Designing a minibinder against a bacterial sigma-70 region 4 domain protein

The target is an RNA polymerase sigma factor 70 region 4 type 2 domain-containing protein from bacteria.

Target sequence: MSEENVMDLVQLWRDGETERFDEIVVKYQKLLCSIAYLLLRRDYQQSCQIACEAFAYAYHNPYKFHDEYSLKIFLCQTLITMVKEKLKQNDANKDELLQELLEGYKPDKVSMQRAAGDILAEKERLQEYILDNLETLLFEQMVMIILRDVFMFPFEEISEIMKLPLKTIPSRLHRARIGLRDKIKDVIYSGM

Starting binder sequence: SFEDATPLEKFVYRFMRPVFKGDEELLRRIARHYRFEKDDLDRLLRMYREVEADENEDEDLFMEFFDYLQFLLRKYIKKMEEEN

This is the structural model for those sequences.
Amino acid sequence: MSEENVMDLVQLWRDGETERFDEIVVKYQKLLCSIAYLLLRRDYQQSCQIACEAFAYAYHNPYKFHDEYSLKIFLCQTLITMVKEKLKQNDANKDELLQELLEGYKPDKVSMQRAAGDILAEKERLQEYILDNLETLLFEQMVMIILRDVFMFPFEEISEIMKLPLKTIPSRLHRARIGLRDKIKDVIYSGM
Amino acid sequence: SFEDATPLEKFVYRFMRPVFKGDEELLRRIARHYRFEKDDLDRLLRMYREVEADENEDEDLFMEFFDYLQFLLRKYIKKMEEEN
């Protein structure tokens, strides 16, 4: 029997195998960094720093979880809270950036048509544009789309991570998707 | 295949599906603006209609459609730039 395949890393760590927390970090660090990166959109070093802080918080709060499943939920909850606080700090300049963009913007029908096509034609530009539009949604909506539509979290996990009633997850996700879809459709239609 | 795509690539395909769902006119507007040739547009629309008819919402099917749309956009944007 392979005991390594059935052993819970959190339980082993609690039983005194202190090196097991390093294995927890190795197992989940890519996921946490990736979630943070998409929510913050661009600074992978800041994203990895926030992921590290989430692991440190879990290390110093071992009674907040009791198995690997609840640890995953706790790590995601912690990460999302830390990202939300970081985004609040960034919002101080949001209106100024929009004003600078609008003041210098001189739409040209030909230029707008090509700009929309340039966004749609290239995967990297389209990804950046979608992420920019995610930022314009409510934070809750942005998180839900990323957890479900990028990382395929089950609705049950999303409910626990976001502390929302499970029965409401499908309708909340539907509304978030419509909101983002409508923003992208408006850009495509206006650029043509 | 869709399964081989990175998580971010998968997200783009999954996000863009509802943008086009039930909106063939959006494709026709794109084709008009970039002056897609008839054969290219006909193939694109056949792929789109196959996606719309698929009750299982096969992710490979949408990916193939969307990749072809992106290919056409690159083709015709380049063509427009060379004409200017």

All structures and outcomes here are computed, with the effect of each replacement inferred from a predicted complex rather than measured.

The first round makes R14H and R29K in the starting binder, our initial reference. R14, in helix 1, only grazes the target's M152, while R29, in helix 2, lies against target Y189 and M192. The pair is predicted to weaken binding greatly and is dropped. H14 finds no steady partner, and K29 keeps Y189, hydrogen bonding to its backbone, but lets go of M192. The pose also shifts, so that binder V12 and M16 leave target L126 and binder Y13 loses its hydrogen bond to K123. That loosening of helix 1 may explain the result, though either replacement could be behind it.

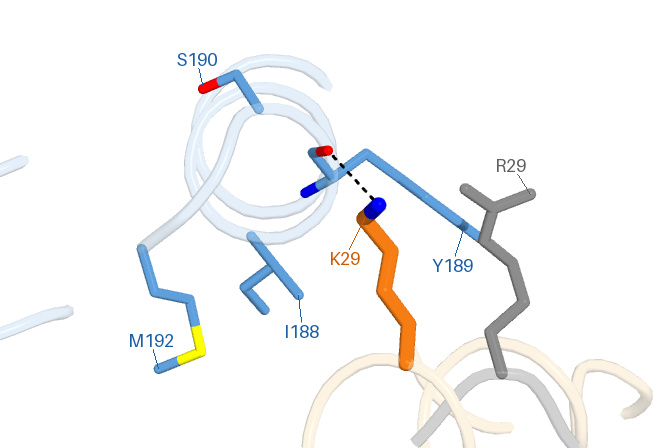
R29K near target I188, Y189 and M192, with the old side chain in gray, the new one in orange and target residues in blue. Dashes in these pictures mark polar contacts in a single prediction; the description keeps to bonds found in a majority of the models.

Round 2 combines H33F and D60E. H33, in helix 2, rests on target Q113 and M192, and D60, in helix 4, has no consistent target contact. This design ranks better and becomes the reference, carrying both replacements forward. F33 packs against Q113, and E60 still has no steady partner. A less polar ring may suit the site, but the contacts offer no clear explanation, and neither replacement can be credited alone.

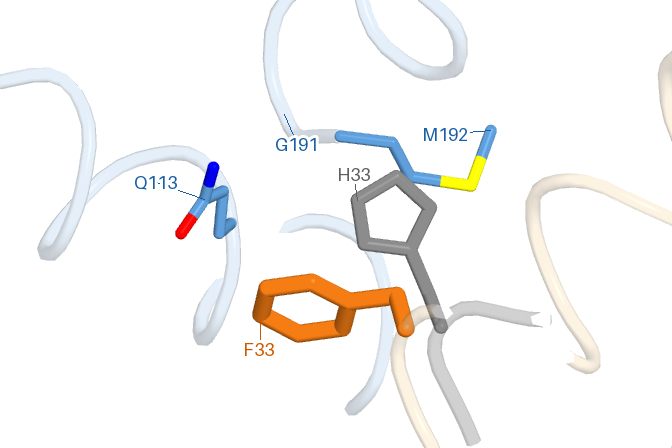
H33F beside target Q113, G191 and M192.

Round 3 tries F11H and F15Y in helix 1. F11 sits among target I130, I145, D149 and V150, and F15 among I130, L180, R181 and I184. The result ranks far worse, so both phenylalanines stay. The complex cannot be placed with confidence, which leaves no new contacts to read. Both replacements bring polar groups to a largely hydrophobic surface, and the cost of burying them is a plausible cause, although their effects cannot be separated.

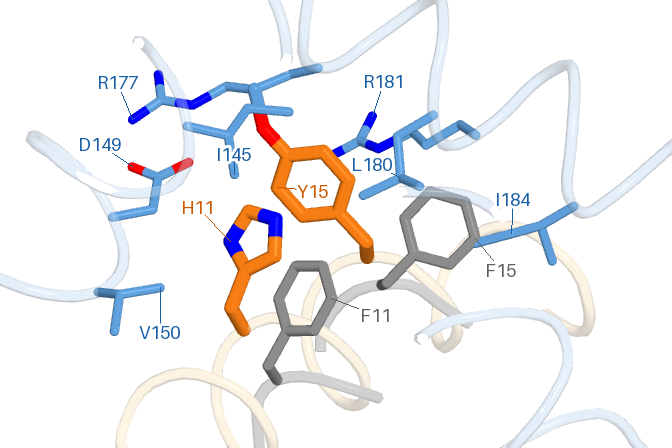
F11H and F15Y with target I145, D149, V150, L180, R181 and I184.

Next come L8A and F66W. L8, in helix 1, contacts target Q127, L131 and V150, while F66, in helix 4, leans on target L126. Together they are expected to hurt badly, and neither is kept. A8 hardly reaches Q127, whereas W66 still meets L126. Binder F11 also slips off I145 and D149, and V12 off I130. The leucine may help seat this end of helix 1, though the bulkier tryptophan could also be disturbing the fit.

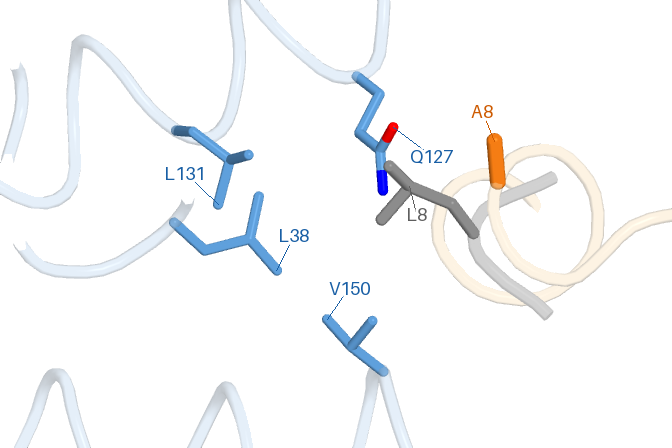
L8A with target L38, Q127, L131 and V150.

Round 5 makes a single replacement, P18L, at a helix 1 proline that touches target R181. It is predicted to strengthen binding and joins the reference. L18 now spans target R177 and R181, and farther away binder L26 gains a backbone hydrogen bond to Y189 and R29 a hydrogen bond to the backbone of M192. An arginine's long aliphatic stem is a reasonable packing surface for a hydrophobic side chain. Removing the proline also restores a backbone NH, which may steady the helix.

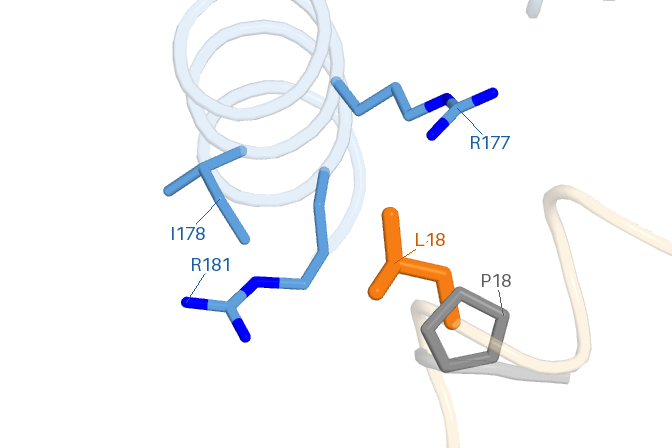
P18L facing target R177, I178 and R181.

In round 6 the replacement is L73M, where the helix 4 leucine covers target L120 and A121. The ranking is essentially unchanged, and L73 stays. Methionine holds the same partners and extends to G117. Either hydrophobic side chain seems adequate for this patch, with no evident reward for the extra reach.

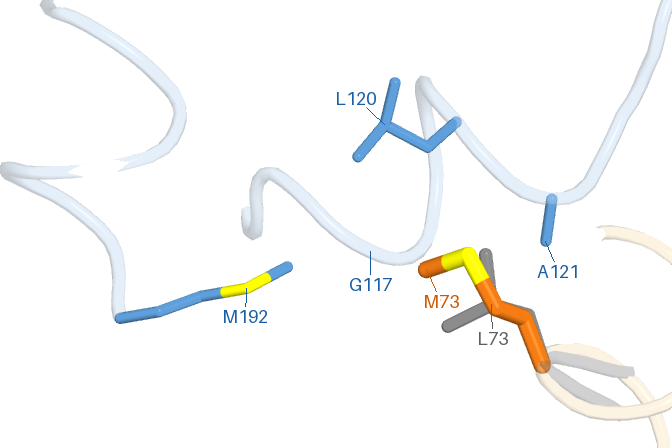
L73M over target G117, L120 and A121.

Round 7 pairs L8S with M16L, both in helix 1. In the current reference L8 nestles against target L38, Q127 and V150, and M16 against L126. The design ranks far worse and is set aside. S8 only brushes the leucine's partners, while L16 keeps L126 and adds I130. The hydrogen bonds from binder L26 and R29 to the target's C-terminal end disappear too. Both designs that shorten residue 8 fare badly, which suggests that its hydrophobic bulk matters, but each carries a second replacement.

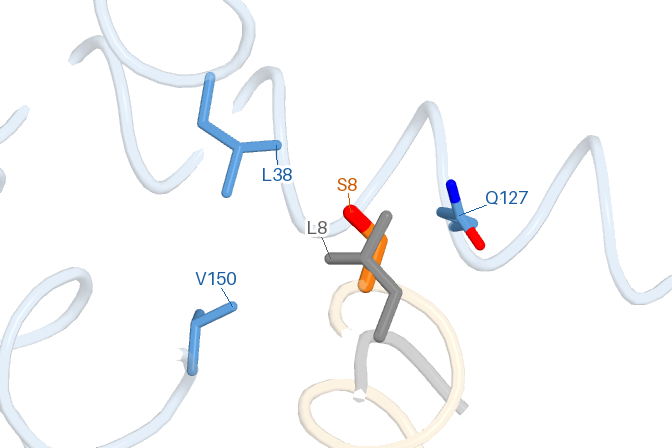
L8S with target L38, Q127 and V150.

Round 8 returns to binder position 33 with F33T, the phenylalanine now lying against target M192. Predicted binding stays about level, and the reference keeps F33. Threonine maintains the M192 contact despite being smaller and more polar. An aromatic ring is apparently unnecessary here, which cautions against attributing the gain in round 2 to the ring itself.

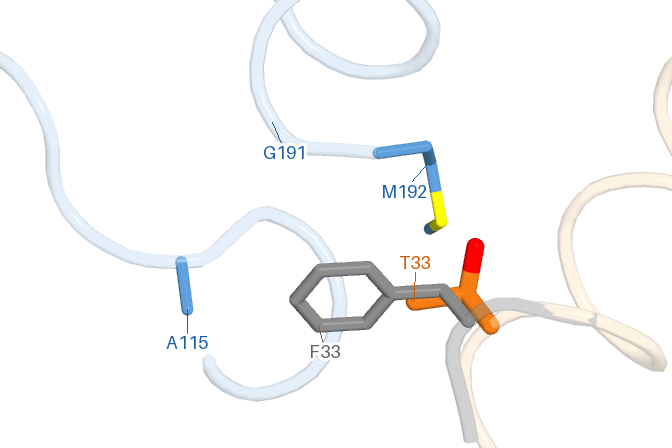
F33T near target A115, G191 and M192.

Round 9 tests L26D in helix 2. The leucine packs against target I188 and Y189, and its backbone hydrogen bonds to Y189. The replacement is predicted to weaken binding sharply and goes no further. D26 forms a salt bridge with target K185 and still touches Y189, but the I188 contact is gone, as are the hydrogen bonds from binder D23 to Y189 and from R29 to M192. The new ion pair probably cannot repay the loss of hydrophobic packing and the cost of partly desolvating a carboxylate.

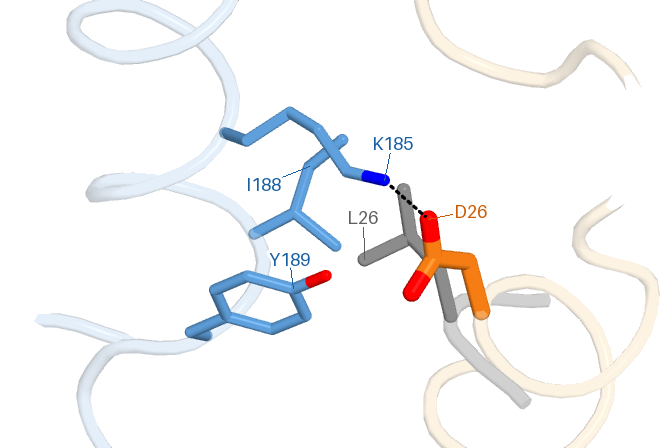
L26D with target K185, I188 and Y189.

One helical turn along, round 10 makes I30D, replacing an isoleucine that rests on target M192. It ranks far worse, and I30 remains. The aspartate leaves M192 and makes only a glancing contact with I188, while binder D23, L26 and R29 each lose a hydrogen bond to the target. A short, charged side chain seems poorly suited to these nonpolar neighbours, and the disturbance appears to spread along helix 2.

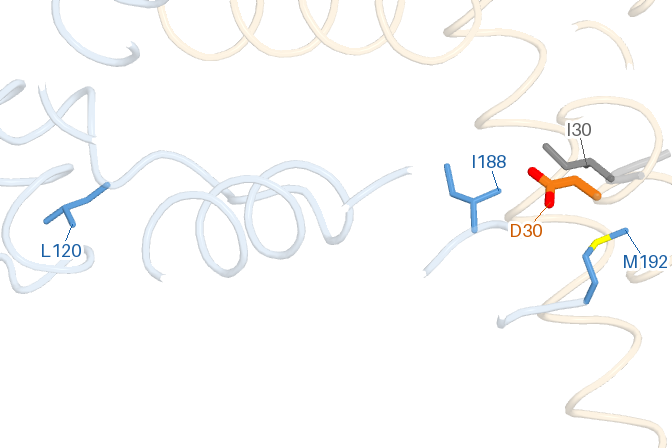
I30D among target L120, I188 and M192.

Round 11 tries I30L at the same M192 contact. This is expected neither to help nor to hurt appreciably, so the reference stands. L30 retains M192 and reaches target L120, although binder R29 loses its hydrogen bond to M192 and F33 its packing there. Taken with the aspartate, this suggests that the position needs hydrophobic character more than a particular branching pattern.

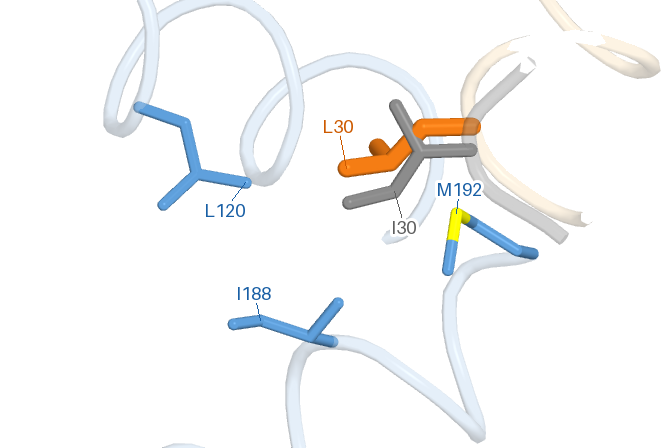
I30L among target L120, I188 and M192.

With F33I, round 12 again replaces the binder ring that touches target M192. The design ranks about the same and is not adopted. Isoleucine makes that contact just as phenylalanine and threonine do, so the site seems to accept uncharged side chains of quite different shapes.

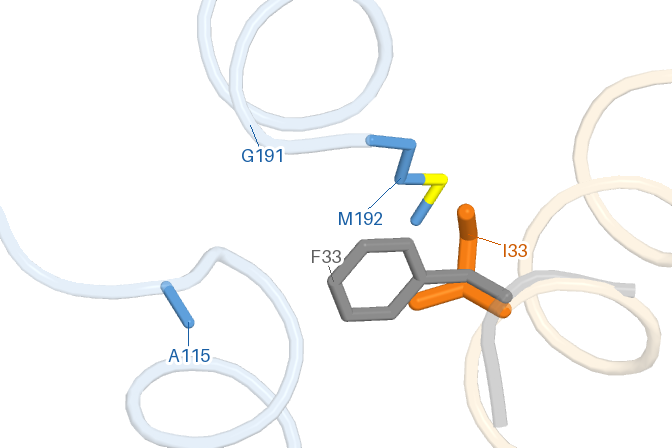
F33I near target A115, G191 and M192.

Round 13 combines L18F and Q70M. L18 lies across target R177 and R181, while Q70, in helix 4, hydrogen bonds to the backbone of target L120 and touches A121. There is little change in predicted binding, and neither replacement is retained. F18 broadens its footprint to include H174 and I178, and M70 trades the hydrogen bond for packing against A121 and K123. Both may be neutral, or a gain at one site may offset a loss at the other.

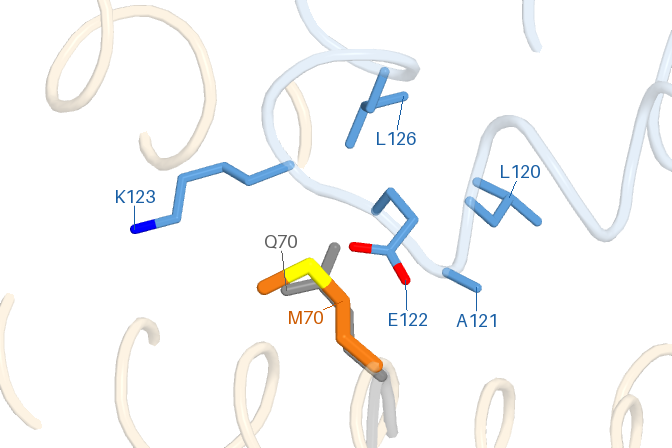
Q70M beside target L120, A121 and K123.

Round 14 makes R29L and Y34D in helix 2. R29 lies along target Y189 and M192 and hydrogen bonds to the backbone of each. Y34 does likewise with target G117 and also touches M192. The pair is expected to hurt severely and is discarded. L29 keeps only its packing against Y189, D34 has no steady contact, and in helix 4 binder Q70 and I77 come away from A121 and G117. Leucine's side chain cannot donate hydrogen bonds, and aspartate lacks tyrosine's reach and flat surface, so either loss could plausibly account for the drop.

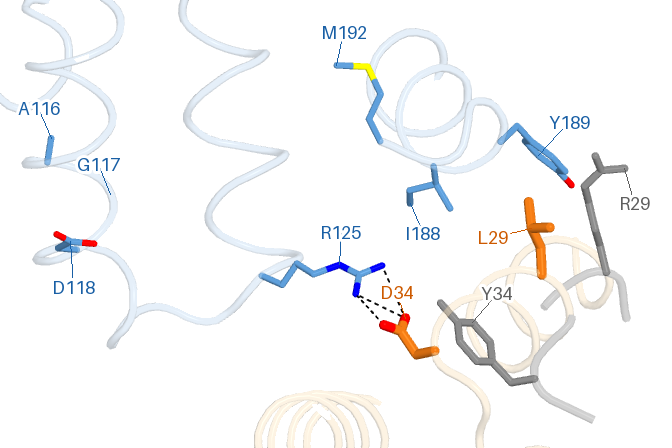
R29L and Y34D with target G117, Y189 and M192.

Round 15 makes F15I on its own, at the ring seated among target I130, L180, R181 and I184. The ranking barely moves, and F15 stays. I15 contacts only I130 and L180, but binder neighbours pick up contacts, with R14 hydrogen bonding to the backbone of D149, M16 meeting I130 and V19 meeting R181. R29, meanwhile, loses its hydrogen bonds to the target backbone, so these are apparently not indispensable. A smaller hydrophobic residue seems workable at 15, perhaps because the surrounding side chains compensate.

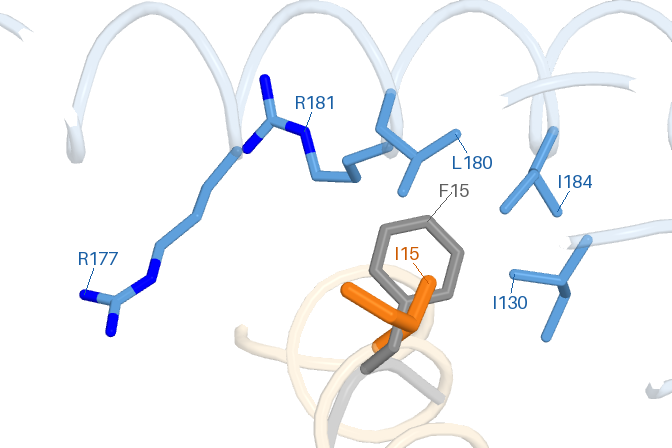
F15I among target I130, L180, R181 and I184.

Round 16 puts F33K together with Q70M. F33 touches target M192, and Q70 has its hydrogen bond to L120 and its contact with A121. The combination is predicted to weaken binding and is not kept. K33 still reaches M192 and M70 again packs against A121 and K123, but binder R29 loses its hydrogen bonds to the target backbone and R74 leaves E122. Since Q70M was tolerated in round 13, suspicion falls on the lysine, whose charge may sit poorly near R29. Neither replacement is tested alone, however, so that remains an inference.

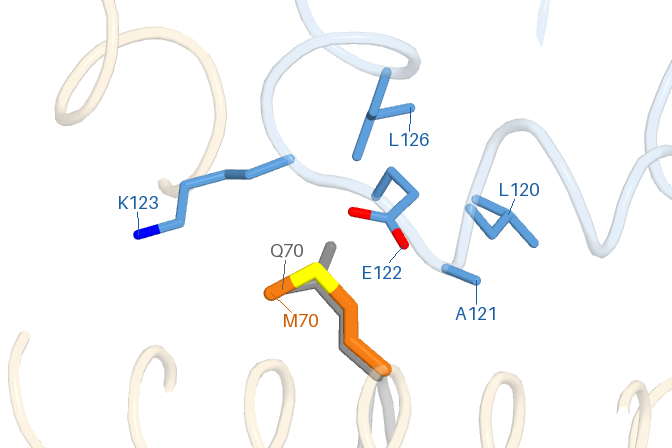
Q70M with target L120, A121, E122 and K123.

Round 17 takes L18F by itself, replacing the leucine against target R177 and R181. It ranks about level with the reference, which keeps L18. The ring again adds H174 and I178, so a wider contact surface does not necessarily improve the prediction. The similar outcome in round 13 now suggests that Q70M was roughly neutral there. It also fits the idea that much of the gain at position 18 comes from removing proline.

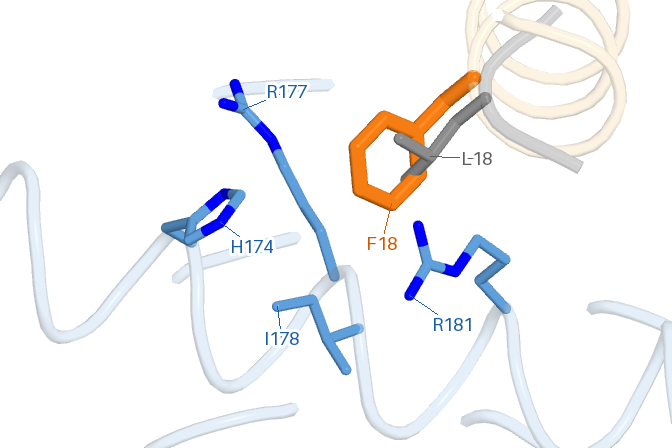
L18F facing target H174, R177, I178 and R181.

The best design overall is the reference from round 5, which carries P18L, H33F and D60E and ranks far better than the start, with a confidently predicted interface.

Final binder sequence: SFEDATPLEKFVYRFMRLVFKGDEELLRRIARFYRFEKDDLDRLLRMYREVEADENEDEELFMEFFDYLQFLLRKYIKKMEEEN

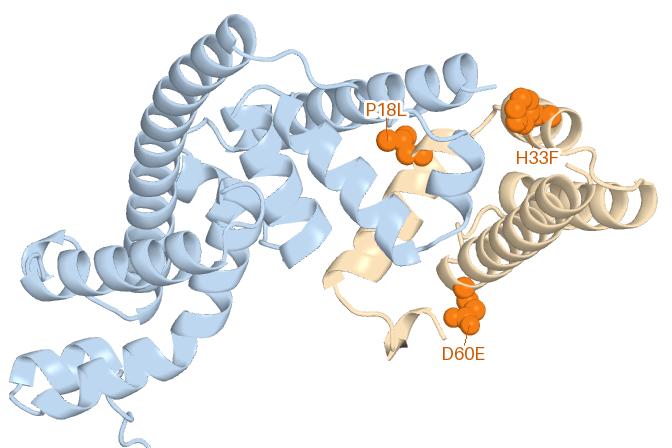
The whole final complex, with the target in pale blue, the binder in pale orange and the side chains that differ from the start as orange spheres.

For this target, the predictions favor a hydrophobic face on binder helix 1. L8, F11, V12, F15 and M16 cover the surface formed by target L38, L126, I130, I145, V150, L180 and I184. Isoleucine can serve at 15, and leucine or phenylalanine is preferred to proline at 18, against target R177 and R181. Small residues at 8 and more polar rings at 11 and 15 look best avoided, though that evidence comes from paired replacements.

On binder helix 2, the predictions favor leucine at 26 and isoleucine or leucine at 30, against target I188, Y189 and M192. Aspartate is strongly disfavored at both, even at 26, where it makes a salt bridge. R29 and Y34 combine packing with hydrogen bonds to the target backbone and seem worth preserving, as does R14, although none was changed alone. Position 33 accepts phenylalanine, isoleucine or threonine, with lysine suspect.

Binder helix 4 covers the target from G117 to L126, with leucine or methionine acceptable at 73 and apparently glutamine or methionine at 70. The salt bridges from binder D23 to target K185 and from D67 to K123 are present in both the starting and final models, but neither residue was varied. Overall, the predictions favor keeping the nonpolar contacts filled and free of new charges, and give little reward for simply enlarging a side chain that already fits.